# Minibinder design against a response regulatory domain

The target was a response regulatory domain-containing protein from Bacteria candidate phyla, and the sequence used may be a single domain of it.

Target sequence: MDILIVDDEAVLAAMVLMMLNGRGYHASVAGDGRRAAEMIKMDPPDLVISDLAMPTMDGLQLLEWLRNHRSLDKVKFMIMTGKQNVLGPLKRHSIEADDSIAKPFTEEQLLAKVIKLIGHPAKKE

Starting binder, 80 residues: DFESEDEEEEEEKLEKIIDKELKKFEKDEWDPYFEMVKKLLKRMEKQGEDKNSPNFRLLRIIYRVLKRLIEKKKKEEEEQ

Backbone model:
Amino acid sequence: MDILIVDDEAVLAAMVLMMLNGRGYHASVAGDGRRAAEMIKMDPPDLVISDLAMPTMDGLQLLEWLRNHRSLDKVKFMIMTGKQNVLGPLKRHSIEADDSIAKPFTEEQLLAKVIKLIGHPAKKE
Amino acid sequence: DFESEDEEEEEEKLEKIIDKELKKFEKDEWDPYFEMVKKLLKRMEKQGEDKNSPNFRLLRIIYRVLKRLIEKKKKEEEEQ
Repeated sequence: MDILIVDDEAVLAAMVLMMLNGRGYHASVAGDGRRAAEMIKMDPPDLVISDLAMPTMDGLQLLEWLRNHRSLDKVKFMIMTGKQNVLGPLKRHSIEADDSIAKPFTEEQLLAKVIKLIGHPAKKE
Repeated sequence: DFESEDEEEEEEKLEKIIDKELKKFEKDEWDPYFEMVKKLLKRMEKQGEDKNSPNFRLLRIIYRVLKRLIEKKKKEEEEQ
């Protein structure tokens, strides 16, 4: 899979999934960070797009988990943030996401960041 | 094709779930996401997506619920 979307808001996750797949990426959804970690171990994506505020295992914990796995050091991580900028706490923990996108966002805003991080989609078989 | 009664019941249940989830969003998020849904639907039509596919059905439900929520928000604002 090219992209793993991690979000407990099922409707937004579905819209992002359909947008990325409609553009030729191979995207999947995890409803929480624990499930996301399982999926990443089985099939490492090129990019994780994660909401920050999630129950059980939040986006900061997932990012920290990812950064502690040297075999996954090429996996890109983008944070979806609410209206307030929450990147400050991430810097204080010496952990940085590769990019972030503020909600609400447009399709164009999301695609530009995805292309910047992992390039255009691969050809489908 | 003719939908079965089981599919209609599943669609109503899904619509209630979607309505509940969208109400968790801040109201000013509804308009930008409604525009995203409209673009997705237009793209699927241009690509010849089967209108009965699960994804197309899901997007139409999201469209319908968002439109209803936005119209209700506008009506409440006019009454203030």

The site centred on a hydrophobic helical face carrying target V11, L12, A14, M15, M18 and M19, followed by G22 and R23. Beside it lay the target's K103–T106 loop, with E9, K83, E107 and E108 around the edges. The binder met this surface with three helices and a loop.

All structures and binding outcomes here were computed, and none was measured. Each variant was made from the best design up to that point, called the baseline, and compared with it.

## 1. M44N

Binder M44, in helix 2, only grazed target M18. By the model's reckoning, the M44N variant was a weaker binder than the baseline. The asparagine made no lasting contact with the target. So slight a contact hardly explains the result, though a polar amide may have suited this hydrophobic neighbourhood poorly.

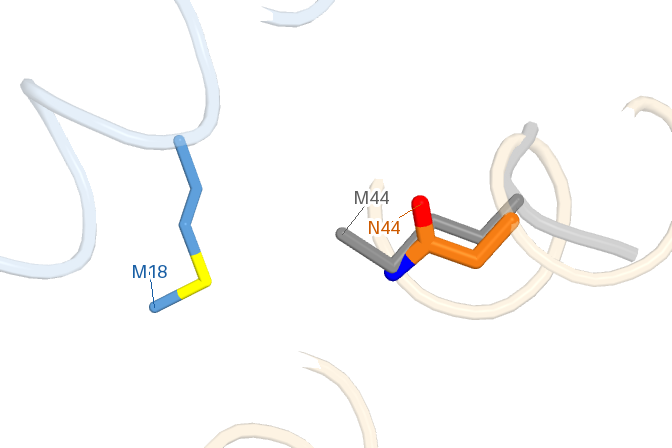
M44N with target M18, showing the old side chain in gray, the new one in orange and the target in blue. The close-ups each come from a single predicted structure, whose polar contacts are dashed; some don't hold up in repeat predictions, and the text doesn't count them.

## 2. F25N

Binder F25, in the loop after helix 1, rested against target E9. The predicted call on F25N was no difference. N25 had no persistent partner, and the salt bridge from binder D28 to target K83 disappeared. Meanwhile, binder E21 met target E9 and hydrogen-bonded to the backbone of A10 and V11, which may have offset the losses.

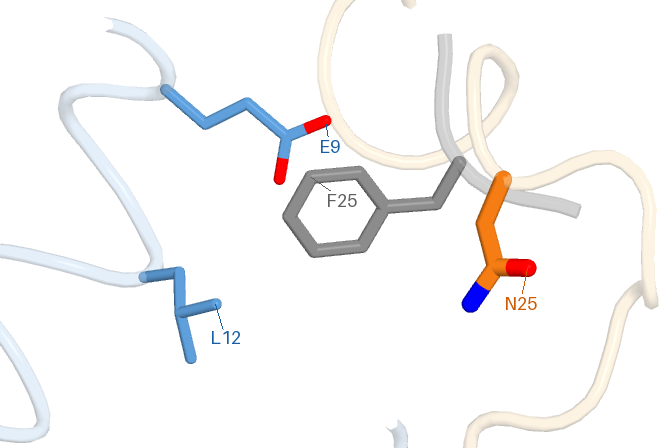
F25N with target E9 and L12.

## 3. P32G and L58F

Binder P32, in helix 2, lay against target P104, and binder L58, in helix 3, against target M18. The joint effect of P32G and L58F on predicted binding was detrimental. G32 scarcely reached P104, while F58 kept M18 and added A14, and binder M36 picked up target M15. Glycine may have cost packing and helix stability, or the phenylalanine may have been too bulky, but the two effects could not be separated.

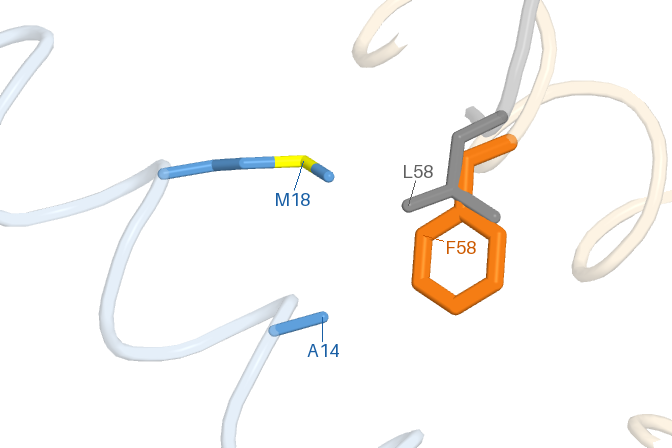
L58F with target A14 and M18.

## 4. I18V

Binder I18, in helix 1, sat against target V11. Between the baseline and the I18V variant, neither was predicted to be the better binder. Valine kept the V11 contact, suggesting that a slightly smaller branched hydrophobe was enough here.

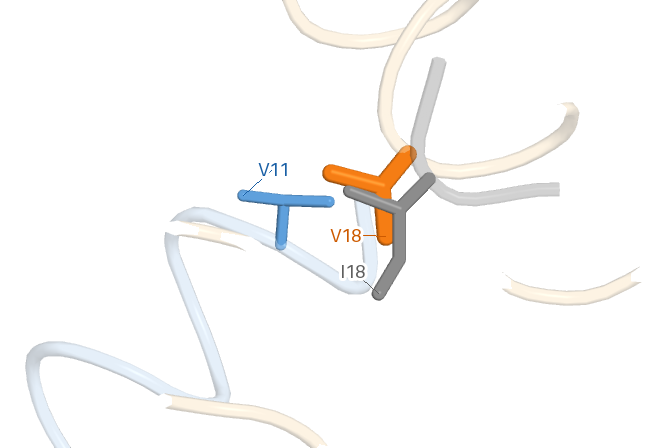
I18V with target V11.

## 5. K39E

Binder K39, in helix 2, brushed target E107 and E108. As modelled, the K39E variant was about as good a binder as the baseline. The glutamate put a negative charge near E107, which would ordinarily be repulsive. At the edge of the site, water may have screened the charges.

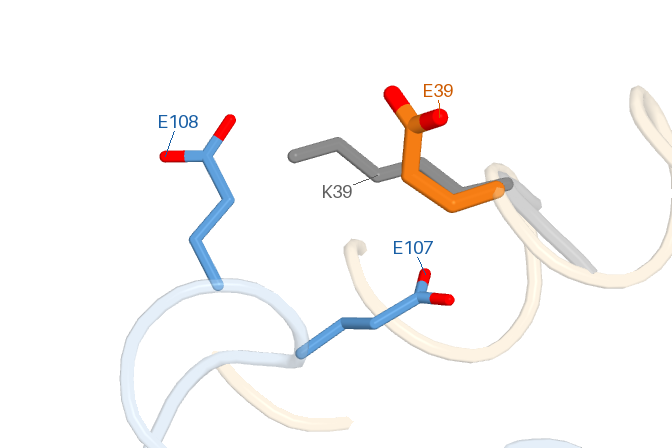
K39E with target E107 and E108.

## 6. P32W

The ring of binder P32 met the ring of target P104. For P32W, the computed call was worse. Tryptophan reached target L12, K103, P104 and F105 and hydrogen-bonded to the F105 backbone, and binder M36 gained target M15. However, binder E29 and Y33 both lost P104, and binder E21 lost target V11. The large indole probably made its contacts by displacing its neighbours.

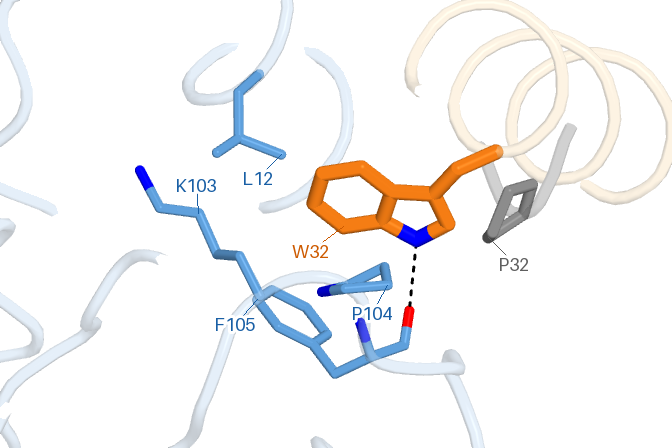
P32W with target L12, K103, P104 and F105.

## 7. D28S

Binder D28, in helix 2, formed a salt bridge with target K83. The effect of D28S on predicted binding was neutral. Serine gave up the bridge and only skimmed target P104. The ion pair apparently contributed little, as is common for charges that water can reach.

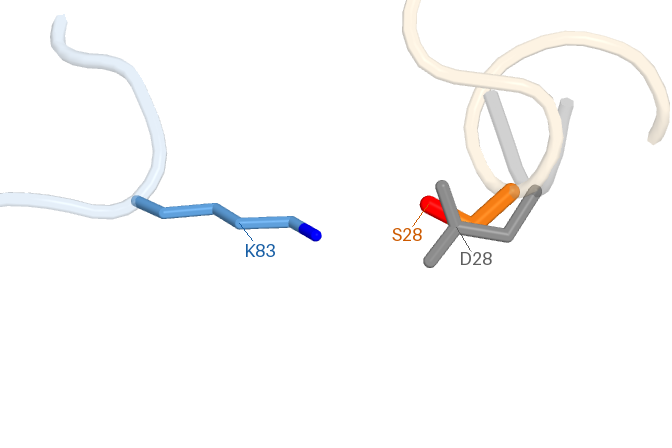
D28S with target K83.

## 8. L22F

Binder L22, in helix 1, was another partner of target V11. Of the baseline and the L22F variant, the model favored neither. Phenylalanine retained V11, and binder M36 gained target M15. There seemed to be room for a larger hydrophobe, but no evident reward for it.

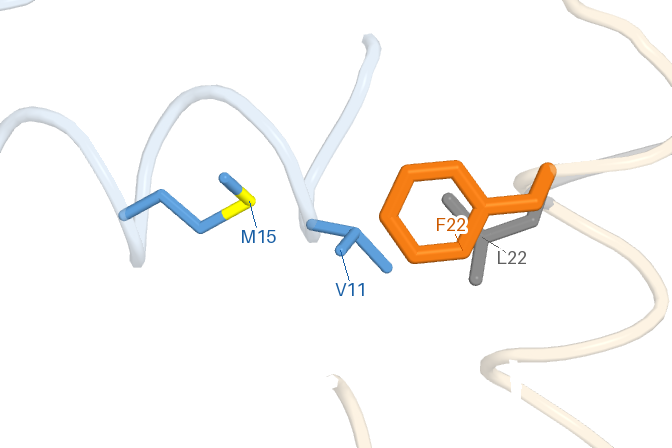
L22F with target V11 and M15.

## 9. I18K and M36L

Binder I18 touched target V11, and binder M36, in helix 2, leaned on target F105. By the model's reckoning, the variant with I18K and M36L was a far weaker binder than the baseline. It could not be placed reliably on the target, so its contacts were unknown. Lysine may have brought a charge into hydrophobic packing, or branched leucine may have fitted less well than flexible methionine. Neither substitution was tested alone.

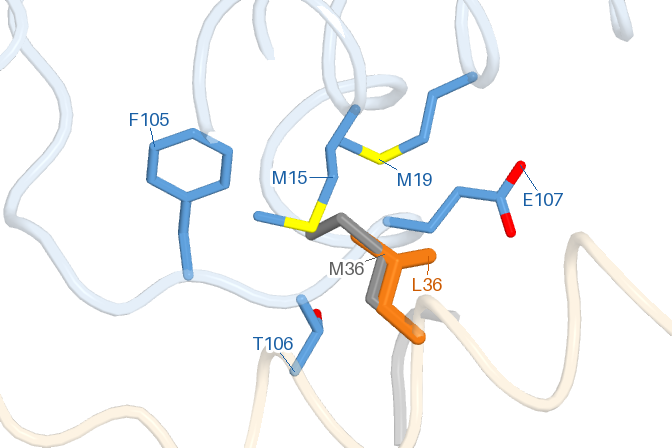
M36L with target M15, M19, F105, T106 and E107.

## 10. Y33D

Binder Y33, in helix 2, contacted target L12, M15 and P104, spanning the helical face and the loop. The predicted call on Y33D was much worse. No trustworthy bound arrangement emerged. A short, charged aspartate presumably could not replace an aromatic ring among these nonpolar side chains.

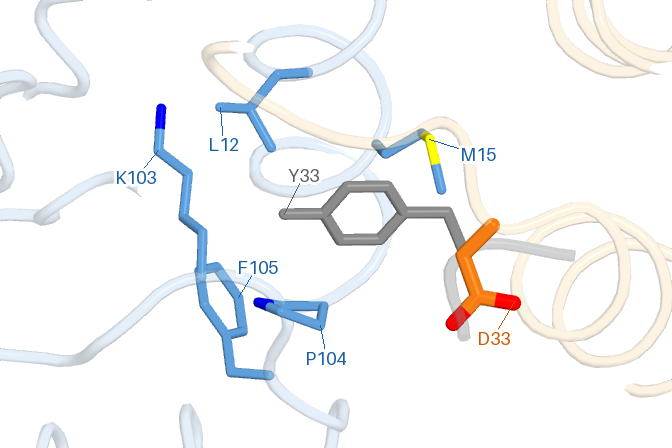
Y33D with target L12, M15, K103, P104 and F105.

## 11. Y33Q

Y33Q replaced the same tyrosine, the partner of target L12, M15 and P104, with an uncharged amide. Its effect on predicted binding was strongly detrimental. Again the binder's placement was too uncertain to assign contacts. Since glutamine is neutral, the likelier problem in both variants was losing the ring's broad hydrophobic surface.

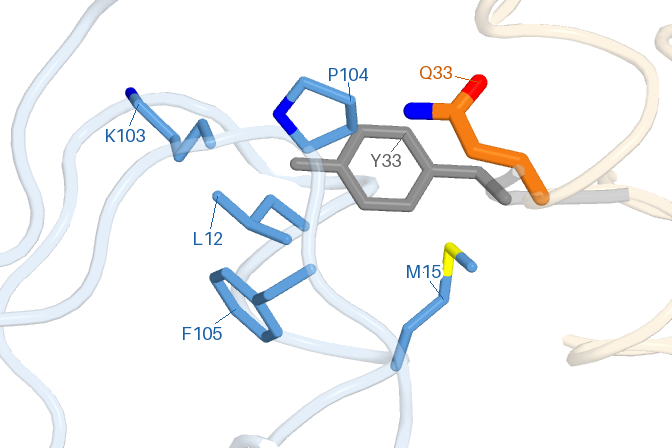
Y33Q with target L12, M15, K103, P104 and F105.

## 12. R43N

Binder R43, in helix 2, made a salt bridge with target E107 but also sat near the positive target R23. Between the baseline and the R43N variant, neither came out as the better predicted binder. Asparagine was only marginally in reach of either residue. Removing an attraction and a repulsion together may have left the balance unchanged.

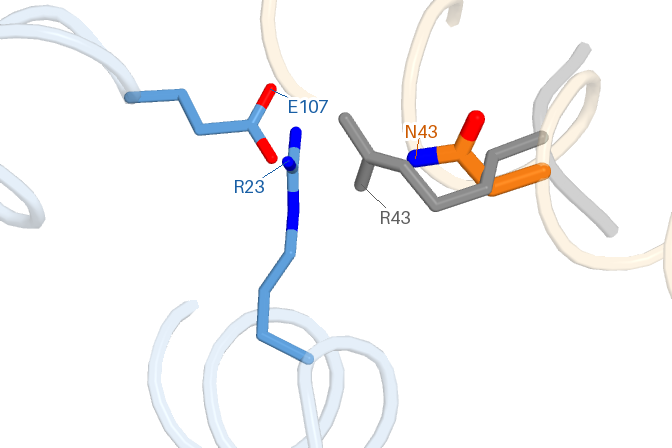
R43N with target R23 and E107.

## 13. K39Y

Binder K39 had only glancing contact with target E107 and E108. In the model, the K39Y variant was a weaker binder than the baseline. Tyrosine lay against E107 and hydrogen-bonded to target R23, while binder R43 bonded to the target M18 backbone and binder M36 gained target M15. But binder E29 lost target P104, and binder V37 lost M15. Given that glutamate was tolerated here, the ring's bulk may have shifted helix 2 into a poorer fit.

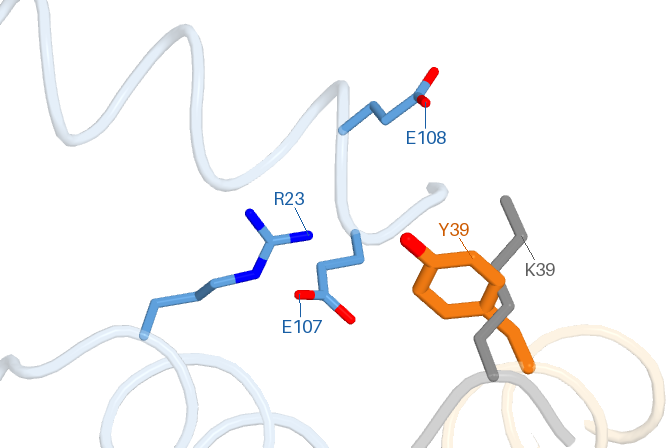
K39Y with target R23, E107 and E108.

## 14. E29Y

Binder E29, in helix 2, rested on target P104. For E29Y, the computed call was no difference. Tyrosine contacted target K83, K103 and P104 and hydrogen-bonded to the backbone of both lysines. The richer contacts did not explain the unchanged outcome, though the new hydrogen bonds may simply have replaced bonds to water.

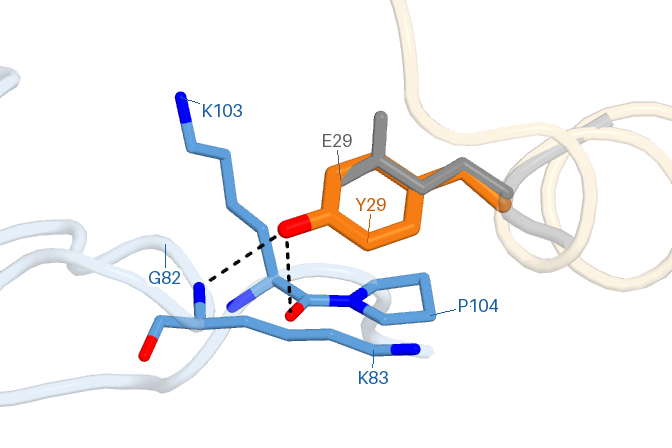
E29Y with target G82, K83, K103 and P104.

## 15. L40I

Binder L40, in helix 2, lay against target M19. The effect of L40I on predicted binding was favorable, and the variant became the baseline. Isoleucine contacted target M15 and M18 as well as M19. Binder M36 also gained target T106, binder R43 met target G22, and binder Q47 hydrogen-bonded to the G22 backbone. Isoleucine is the same size as leucine but branches nearer the backbone, a shape that probably fitted the methionine patch better and let helix 2 settle against the target.

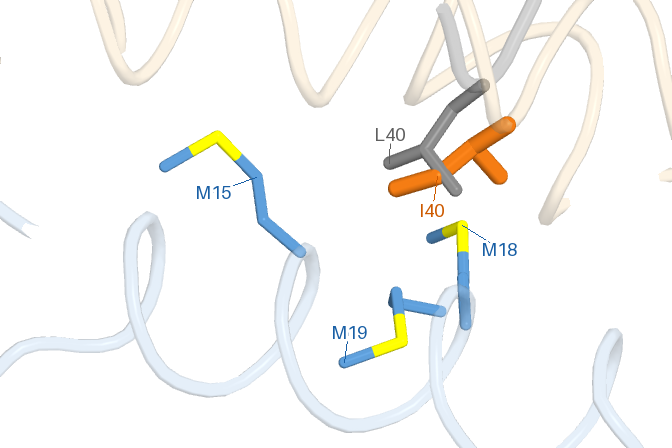
L40I with target M15, M18 and M19.

## 16. E26M

In the baseline carrying L40I, binder loop residue E26 only brushed target K83. Of that baseline and the E26M variant, the better predicted binder was the baseline. Methionine made only faint contact with target M15. Binder M36 gained M15, but binder I40 lost it, and the bridge from binder D28 to target K83 broke. Losing that bridge had been tolerated earlier, so disturbed packing around I40 seemed the likelier cause.

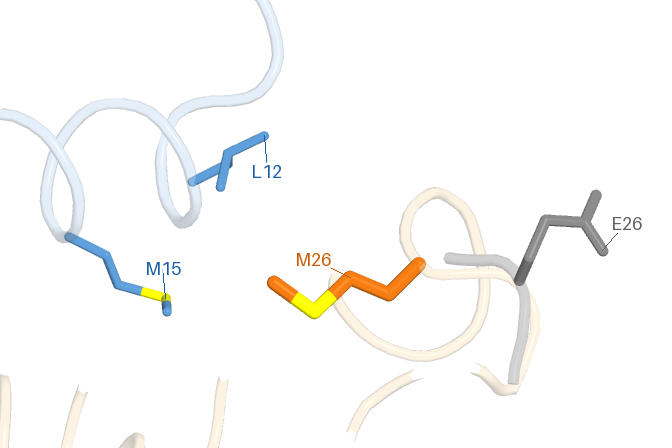
E26M with target L12 and M15, with the old binder overlaid on the new pose.

## 17. D1S and P32V

Binder D1, at the N-terminus, had no regular contact with the target, while binder P32 touched target P104. By the model's reckoning, the variant with D1S and P32V was a stronger binder than the baseline, and both substitutions were kept. S1 likewise made no lasting contact, whereas V32 reached target P104, F105 and T106. Valine may have covered the loop better than proline or glycine without tryptophan's crowding. That made P32V the more plausible contributor, but no variant isolated it from D1S.

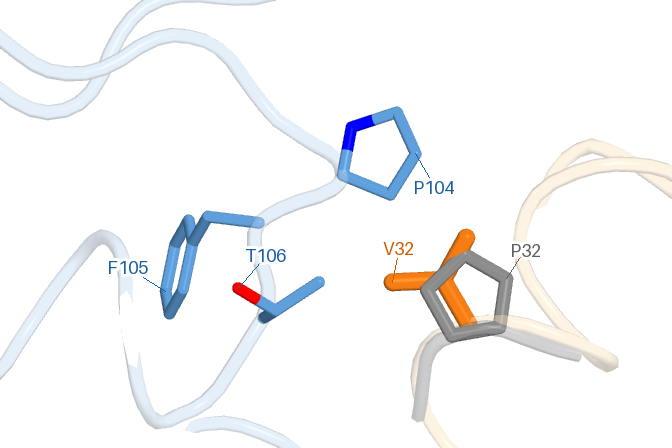
P32V with target P104, F105 and T106.

## The final design

The best design carried D1S, P32V and L40I. It was predicted to bind far better than the starting design, and its interface was modelled with confidence.

Final sequence: SFESEDEEEEEEKLEKIIDKELKKFEKDEWDVYFEMVKKILKRMEKQGEDKNSPNFRLLRIIYRVLKRLIEKKKKEEEEQ

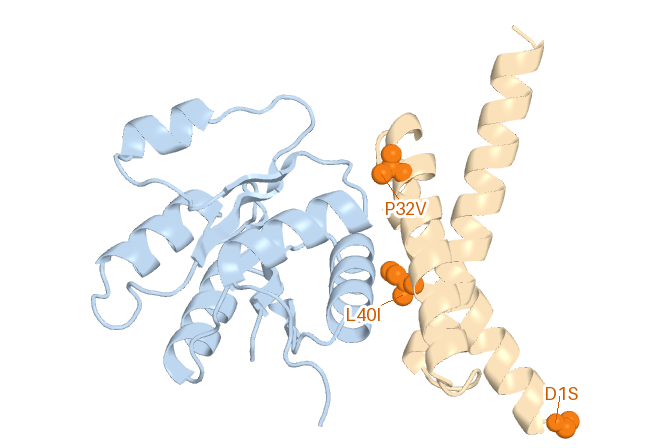
The final complex, with the target in pale blue, the binder in pale orange and the side chains that differ from the start as orange spheres.

## What the target wants

The predictions favored a well-fitted hydrophobic face on binder helix 2. Position 33 called for a large ring, here tyrosine, across target L12, M15 and P104. Isoleucine suited position 40, against target M15, M18 and M19. At position 32, the best design had a compact valine along the target's P104–T106 loop, although it arrived together with D1S. Binder M36 lay against target F105, T106 and E107, and binder V37 against target M15.

The other helices completed the interface. Binder I18, E21, L22 and I62 surrounded target V11, with valine tolerated at 18 and phenylalanine at 22, while binder N55, L58 and L59 covered target M18. Charges at the rim mattered less in the predictions, since D28, K39 and R43 could each be replaced without a clear penalty.

The predictions argued most strongly against aspartate or glutamine at 33 and against I18K combined with M36L. They also disfavored tryptophan at 32, tyrosine at 39, asparagine at 44, methionine at 26, and P32G combined with L58F. Overall, they favored side chains that added hydrophobic contact while leaving their neighbours' packing intact.